# Designing an antibody Fv against a 10 kDa chaperonin

The target is a 10 kDa chaperonin from Planctomycetota, possibly a single domain of it. The binding site spans several strands and neighbouring loops, mixing hydrophobic and charged side chains.

Target: MGTSSSNKSQIEVVEPIGSRVLIRKDEDKKITKVGIHLPDKIEIPTITGRIVSISAQVDRDEDYPIRQYDRVLFNPKHGVPVDFEGDNRLFVIPVEDVVAVFRRES

Starting Fv: VH: DVQLQQSGAELVRPGASVKLSCKASGYNLKYVLEHWVKQTPVHGLEWIGAIVFYNGRTAYSQKFKGKATKTADKSSSTAYMELRSLTSEDSAVYYCTIRDLLIDRYNYWGQGTLVTVSS VL: DIVMTQSPKSMSMSVGERVTLSCKASENVGYDLSWYQQKPEQSPKLLIYGADKRHTGVPDRFTGSGSATDFTLTLSSVQAEDLADYYCGQDFDPPLTFGAGTKLELK

The two are predicted to dock like this:
């Protein structure tokens, strides 16, 4: 009957808790599409990605106007990588490290 | 197993509307982005729009704004697309397809729904 | 909108031949490029995701490669069951867009 190291569910649920969000990092794209000028104080590698999930706490907080699927610029410094099937693009990030939300002009 | 079951073929008159459905089973829809794609021999595959199943947020191709409206019903695991003011150019096969925001490789397609607009 | 350009439009091949299909994006899509197979009277089926990763159950003869704007699907040895239309599509940025497809026919 299945081994502990090789028998995994095909679909897992990853829920951020506390003041956190789950982000899927973009590959090799760093240029913002809307030309937003970022504050000069952003001096470490900032990474773009897409919001996969938002904790219940963040979702209830009107001060964080981010939603599932938003494209964001974020600071990965305090991010916790989610090791999933060799996919190194998932991170749980404190919401305060989400720097900007990209929105398309309507 | 994951299945996307689309509603049946439609034969409709010009000027009418049609509401197509796509029911998902065997999959957790919390992370799902559900799309609709139009296929014709002339234009190939054309993206119509998408809905984030869990929060109802939509996006549409500019070509289909005003033509298509997407909604989702979490309790029945069903997404809908209404096409309005139909013309012969709307005759096509319409597919629903899902992608998972968490798991990059999960992409499933429904069987397609033929819409025929005839006078 | 990101325009996806596929070539050739069609090709006729014999069983066992090597086939190379091209897909070019008008903008950098990184690795967010998928390849789909559509057999007659069927819905599209995912073959390759992330530019070069085979979906579960896809034979080893299918190989995806490329990044940024230039992508290739290679069949190392075409089989009779590979008769289909092949599409590339980007899912980096809405609106999602697809190439016009390449029709693979057997001689």
């Amino acid at each position: 009957m299945g081994t502990s190291s090789s028998n995994k569910s095909q679909i897992e649920v990853v829920e951020p808790i506390g003041s956190r969000v789950l982000i899927r990092k973009d590959e090799d794209k760093k240029i913002t599409k809307v030309g937003i000028h970022l504050p000069d104080k952003i001096e470490i590698p900032t990474i773009t990605g897409r919001i996969v999930s938002i904790s219940a706490q963040v979702d209830r907080d009107e001060d964080y106007p981010i939603r599932q699927y938003d494209r964001v610029l974020f600071n990965p410094k305090h991010g916790v990588p989610v090791d999933f099937e060799g996919d190194n693009r998932l991170f749980v990030i404190p919401v305060e490290d989400v720097v900007a939300v990209f929105r398309r002009e309507s | 197993d994951v299945q996307l079951q689309q509603s049946g073929a439609e034969l409709v008159r010009p000027g009418a509307s049609v509401k197509l459905s796509c029911k998902a089973s065997g999959y957790n829809l919390k992370y799902v982005l559900e799309h609709w794609v139009k296929q014709t021999p002339v234009h190939g595959l054309e993206w119509i729009g998408a809905i984030v199943f869990y929060n109802g947020r939509t996006a549409y191709s500019q070509k289909f704004k005003g033509k298509a409206t997407k909604t989702a019903d979490k309790s029945s695991s069903t997404a809908y697309m209404e096409l309005r003011s139909l013309t012969s150019e709307d005759s096509a096969v319409y597919y629903c397809t899902i992608r998972d925001l968490l798991i990059d490789r999960y992409n499933y397609w429904g069987q397609g729904t033929l819409v025929t607009v005839s006078s | 909108d990101i325009v996806m350009t596929q070539s050739p439009k069609s090709m006729s091949m014999s069983v066992g031949e090597r086939v190379t299909l091209s897909c070019k994006a008008s903008e950098n899509v990184g690795y967010d490029l998928s390849w789909y197979q559509q057999k007659p009277e069927q819905s599209p089926k995912l073959l390759i995701y992330g530019a070069d990763k085979r979906h579960t159950g896809v034979p080893d003869r299918f190989t995806g490669s490329g990044s940024a704007t230039d992508f290739t699907l290679t069949l190392s040895s075409v089989q009779a069951e590979d008769l289909a239309d092949y599409y590339c599509g980007q899912d980096f940025d809405p609106p999602l867009t697809f190439g016009a497809g390449t029709k693979l026919e057997l001689k």

All structures and effects on binding come from computer models, not measurements. Numbering is sequential along each chain. Binder residues are marked VH or VL, and unmarked residues belong to the target. Each variant is compared with the parent sequence, the best design up to that point.

## 1. VH D104L

What happens when this CDR-H3 aspartate becomes leucine?

Prediction: Affinity is higher, and the variant becomes the parent sequence. VH Asp104 forms a salt bridge with Arg89, whereas leucine packs against Arg24. Nonpolar contact with an arginine's long side chain may be worth more here than the charge pair, though a new bridge from VL Asp93 to Arg50 could also help.

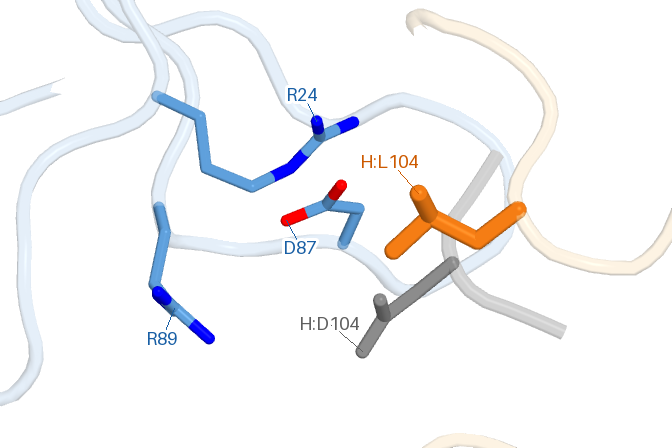
VH D104L beside Arg24, Asp87 and Arg89, with the old side chain gray, the new one orange and target residues blue. The close-ups each come from a single predicted structure, whose polar contacts are dashed; the text follows the consensus of the predictions, so the two can differ.

## 2. VH L104F/Y106M

How does CDR-H3 respond to phenylalanine and methionine?

Prediction: The pair is predicted to be severely damaging. In the parent, VH Leu104 rests on Arg24 and VH Tyr106 on Ile11. The variant yields no reliable binding pose, so contacts cannot explain the loss or assign it to either mutation.

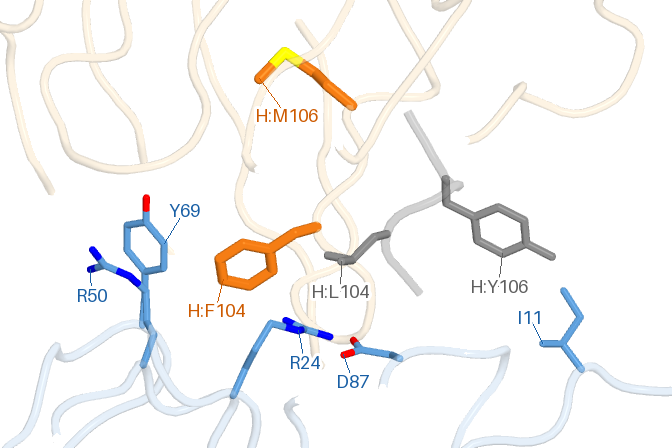
VH L104F/Y106M laid onto the parent's pose, near Ile11, Arg24 and Tyr69.

## 3. VH L101Y, VL N28Q

What follows from enlarging one residue in CDR-H3 and another in CDR-L1?

Prediction: A large predicted loss. Tyrosine keeps VH Leu101's packing against Val52, Gln68 and Tyr69 and hydrogen-bonds to Gln68, but loses the backbone bond to Arg24. Glutamine gives up VL Asn28's backbone bond to Lys29 and only grazes it. The pose moves and VL salt bridges to Arg50 and Arg89 break, perhaps because the ring fits poorly.

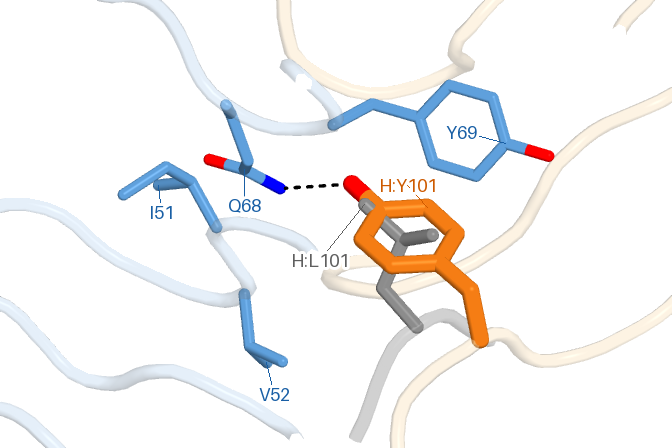
VH L101Y with Val52, Gln68 and Tyr69.

## 4. VH K30N

What does asparagine do in place of this CDR-H1 lysine?

Prediction: Predicted affinity is far lower. VH Lys30 makes a salt bridge with Glu15 and a backbone hydrogen bond to Gln68. With asparagine the model finds no dependable pose, so the cause is uncertain, but lysine's reach and charge probably both suit this spot.

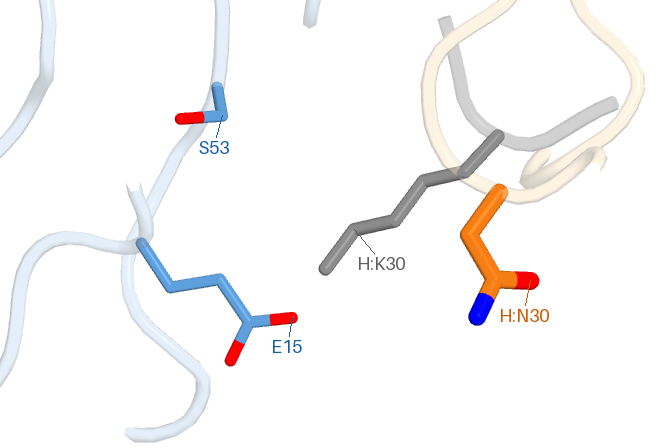
VH K30N near Glu15 and Ser53.

## 5. VH I103R, VL Y31H

How do arginine in CDR-H3 and histidine in CDR-L1 fare together?

Prediction: They are predicted to be advantageous, and both enter the parent sequence. Arginine keeps VH Ile103's contact with Phe84 but drops Ile11. VL Tyr31 only packs on Glu27, while histidine adds side-chain and backbone hydrogen bonds to it. These bonds plausibly help, although neither mutation is tested alone.

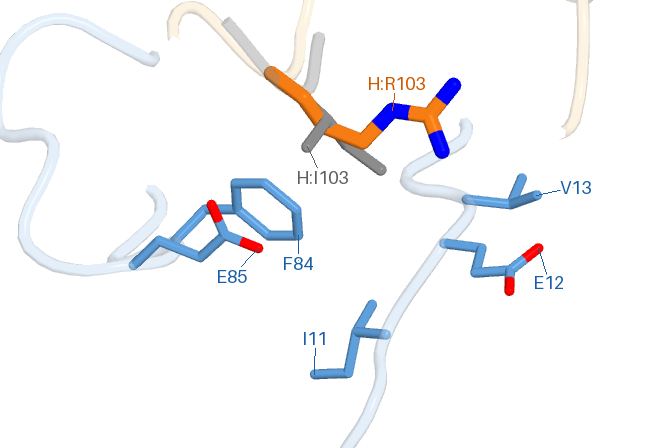
VH I103R with Ile11, Phe84 and Glu85.

## 6. VH L101R

What is the effect of a positive charge at this CDR-H3 position?

Prediction: The result is a predicted loss. Arginine retains the Tyr69 contact and the backbone bond to Arg24, but abandons leucine's packing on Val52 and Gln68. It also brings its charge close to Arg24, so repulsion probably compounds the poorer fit.

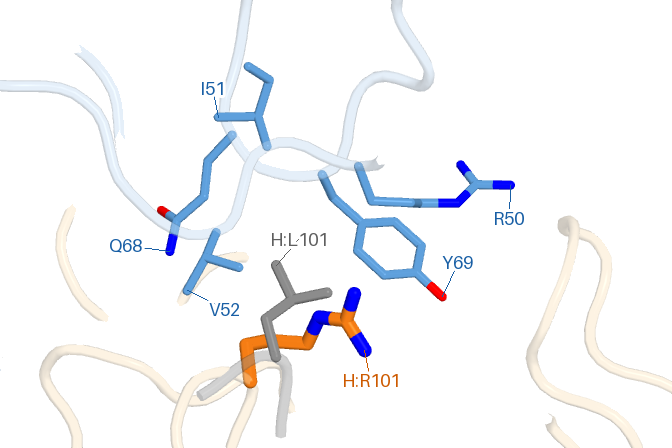
VH L101R with Arg50, Val52, Gln68 and Tyr69.

## 7. VH L33Y/R103Y

What do tyrosines in CDR-H1 and CDR-H3 bring?

Prediction: Predicted affinity is much lower. The new rings touch the same partners as before, Tyr69 for VH Tyr33 and Phe84 for VH Tyr103. Meanwhile VH Tyr31 leaves Val52, and VH Leu101 loses its bond to Arg24. Added bulk at either position may disturb these neighbours.

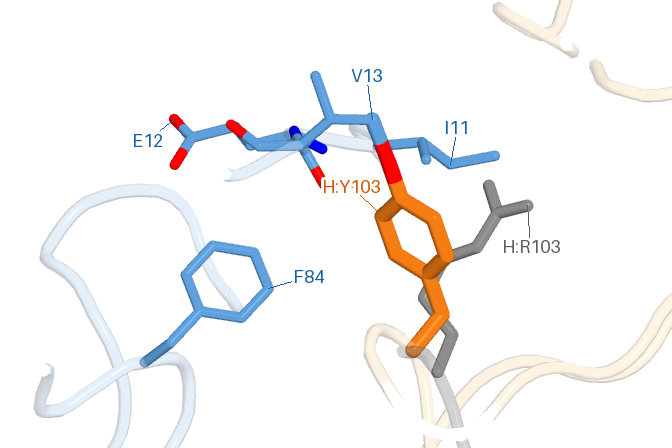
VH R103Y with Ile11, Val13 and Phe84.

## 8. VH Y31R

What changes when this CDR-H1 tyrosine becomes arginine?

Prediction: The swap is predicted to be tolerated, with no clear gain, so the parent stays. Tyrosine packs on Val13 and Val52 and hydrogen-bonds to Glu15 and the Val14 backbone. Arginine keeps Val13 and forms a salt bridge with Glu15, which may offset the lost contacts.

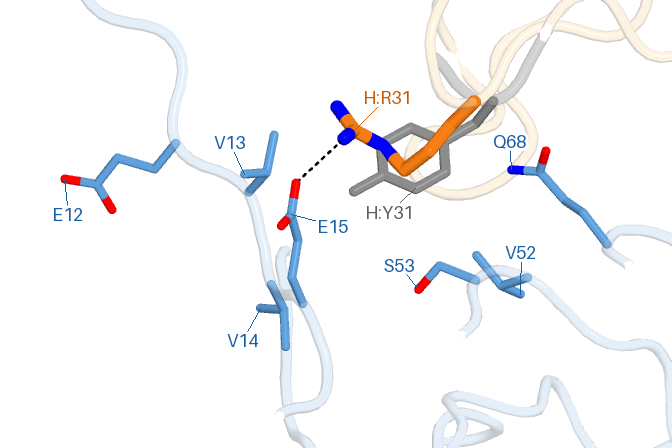
VH Y31R with Val13, Val14, Glu15 and Val52.

## 9. VH R57E/L101S, VL G30Y

How does a charge reversal combine with one smaller and one larger residue?

Prediction: The combination is predicted to be damaging. In CDR-H2, glutamate packs on Arg67 but forfeits VH Arg57's salt bridge with Asp70 and hydrogen bond to the Gln68 backbone. VH Ser101 no longer packs on Gln68. VL Tyr30 lies against Glu27 and Lys29, where glycine offers almost nothing, but this apparently cannot compensate.

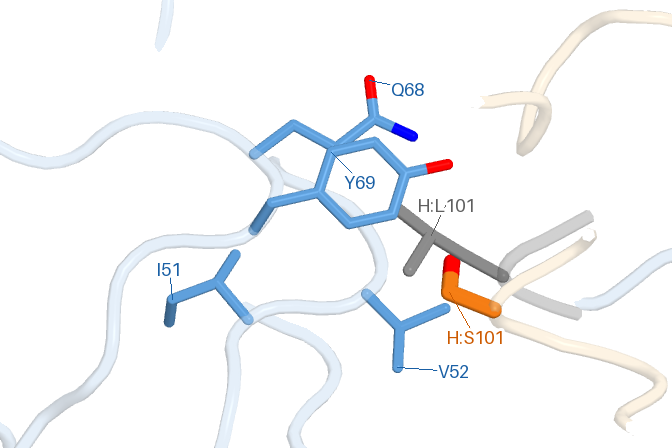
VH L101S with Val52, Gln68 and Tyr69.

## 10. VH Y31S/L102Y, VL G30N

What if CDR-H1 gives up a tyrosine, CDR-H3 acquires one, and a CDR-L1 glycine becomes asparagine?

Prediction: The predicted loss is large. VH Ser31 loses tyrosine's hydrogen bonds and most of its packing. VH Tyr102 takes over the bond to the Val14 backbone and extends leucine's contacts to Leu22. VL Asn30, like glycine, scarcely meets Glu27. The pose shifts and VH Arg57 leaves Asp70, suggesting that filling this patch from CDR-H3 has costs elsewhere.

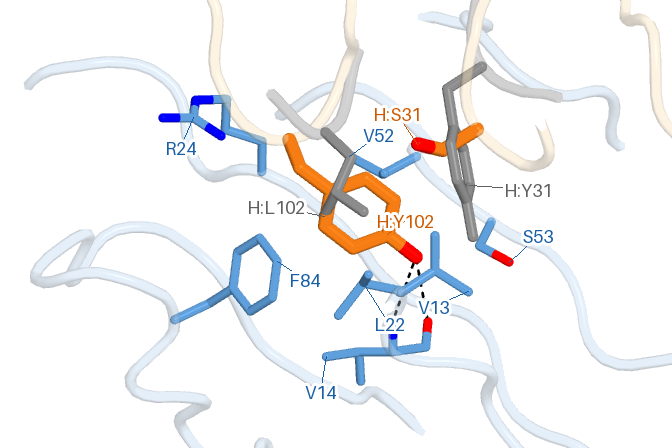
VH Y31S/L102Y with Val13, Val14, Leu22 and Val52.

## 11. VH Y31T/L101Y/R103W

What comes of threonine in CDR-H1 with two aromatics in CDR-H3?

Prediction: Again, predicted affinity is far lower. VH Thr31 only brushes the target. VH Tyr101 leaves Gln68 and Tyr69 for the patch around Val13, Val14 and Leu22, while VH Trp103 sits on Arg50 and Tyr69 instead of Phe84. The altered pose loses the Asp70 salt bridge and both CDR-H3 backbone bonds to Arg24, which the new packing seemingly cannot replace.

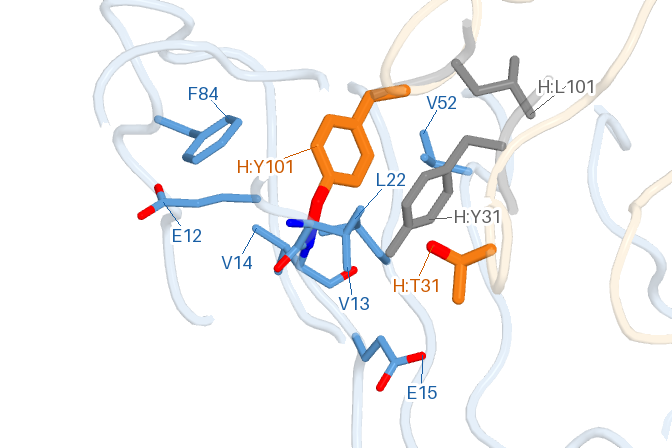
VH Y31T/L101Y with Val13, Val14, Leu22 and Phe84.

## 12. VH L101M/R103I, VL H31K

How do two nonpolar CDR-H3 residues perform alongside a CDR-L1 lysine?

Prediction: Predicted affinity is essentially unchanged, and the parent is kept. VH Met101 holds Gln68 and Tyr69 but loses Val52 and the Arg24 bond. VH Ile103 adds Glu85 and Asp87 to the Phe84 contact. VL Lys31 touches Glu27 without histidine's hydrogen bonds. New VH hydrogen bonds to Ser53, Tyr69 and Glu85 may balance the losses.

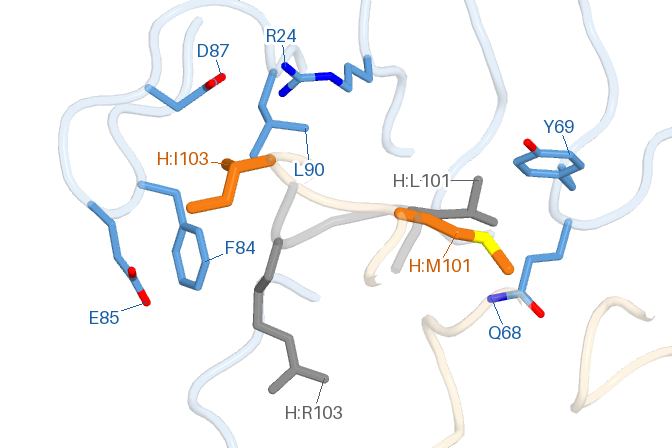
VH L101M/R103I with Gln68, Tyr69 and Phe84, the parent laid onto the new pose.

## 13. VH N55S, VL N28Y

What results from replacing asparagines in CDR-H2 and CDR-L1?

Prediction: The pair is predicted to be tolerated, and the parent stands. VH Ser55 drops a faint contact with Arg67 and Gln68. VL Tyr28 firms up a marginal contact with Lys29 and hydrogen-bonds to the Glu27 backbone. Loss of VL Asp32's salt bridge with Arg89 may cancel any benefit.

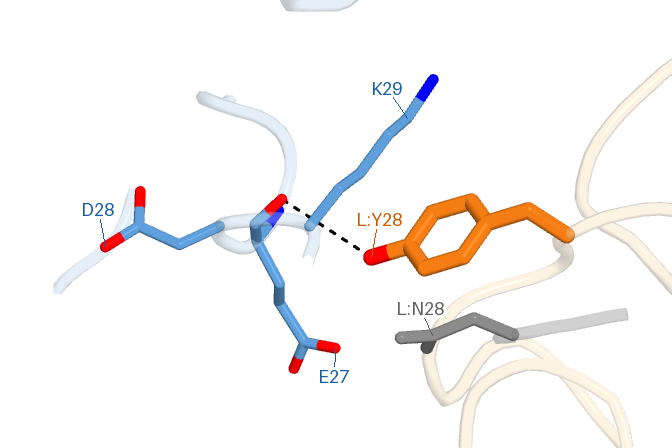
VL N28Y with Glu27, Asp28 and Lys29.

## 14. VH L33I/Y54K, VL D52Y

What happens when CDR-H1, CDR-H2 and CDR-L2 change together?

Prediction: A predicted gain makes this the new parent sequence. VH Ile33 preserves leucine's contact with Tyr69, and VH Lys54 packs on Gln68, which tyrosine hardly reaches. Neither VL Asp52 nor VL Tyr52 makes lasting contact. VH Lys30 now meets Val13, and framework VH Lys65 hydrogen-bonds to the Ser106 backbone. No single mutation can be credited.

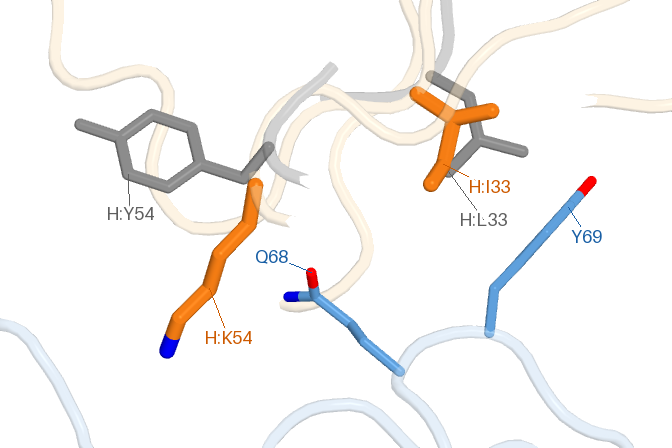
VH L33I/Y54K with Gln68 and Tyr69.

## 15. VH R99Q

What does glutamine do at the base of CDR-H3?

Prediction: Predicted affinity is lower, so the parent is retained. VH Arg99 has no stable target contact, and glutamine merely skims Tyr69. VH Lys65 leaves Ser106, while VH Lys30 regains a salt bridge with Glu15. The contacts give no clear explanation, though arginine may support the loop's shape.

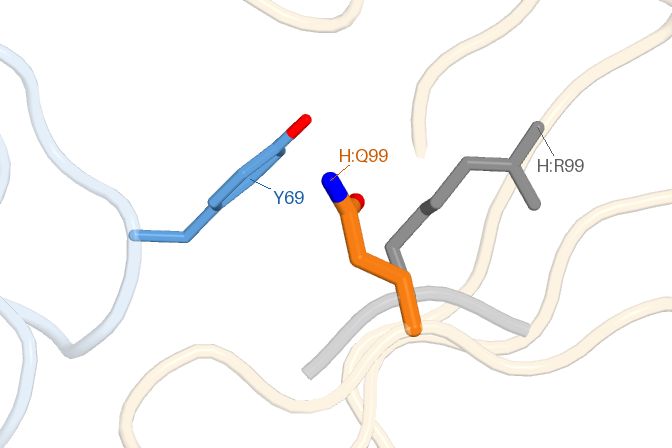
VH R99Q beside Tyr69.

## What the target favors

Variant 14 is the best design, carrying VH L33I/Y54K/I103R/D104L and VL Y31H/D52Y. Its interface is confidently modelled, with a large predicted gain over the start.

Final Fv: VH: DVQLQQSGAELVRPGASVKLSCKASGYNLKYVIEHWVKQTPVHGLEWIGAIVFKNGRTAYSQKFKGKATKTADKSSSTAYMELRSLTSEDSAVYYCTIRDLLRLRYNYWGQGTLVTVSS VL: DIVMTQSPKSMSMSVGERVTLSCKASENVGHDLSWYQQKPEQSPKLLIYGAYKRHTGVPDRFTGSGSATDFTLTLSSVQAEDLADYYCGQDFDPPLTFGAGTKLELK

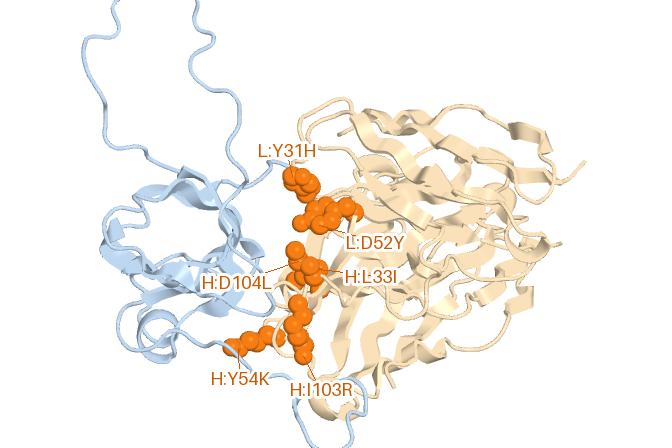
The final complex, with the target pale blue, the binder pale orange and side chains that differ from the start as orange spheres.

The predictions favor medium-sized nonpolar side chains at the centre: VH Leu101 against Val52, Gln68 and Tyr69, VH Leu102 against Val13, Val14 and Phe84, VH Leu104 against Arg24, and isoleucine or leucine at VH 33 against Tyr69. Arginine or isoleucine at VH 103 covers Phe84.

Near Val13 and Glu15, they favor long side chains that can donate hydrogen bonds: lysine at VH 30, and tyrosine or arginine at VH 31. Around this core, VL His31 hydrogen-bonds to Glu27, and complementary charges pair VH Arg57 with Asp70, VH Arg105 with Glu85, VL Asp32 with Arg89, and VL Asp93 with Arg50 and Arg104.

The predictions argue against asparagine at VH 30, arginine at VH 101 and glutamine at VH 99, each tested alone. Aromatics at VH 33 or VH 101 to 104, short residues at VH 31, and glutamate at VH 57 also appear worth avoiding, though that evidence comes only from combined mutations.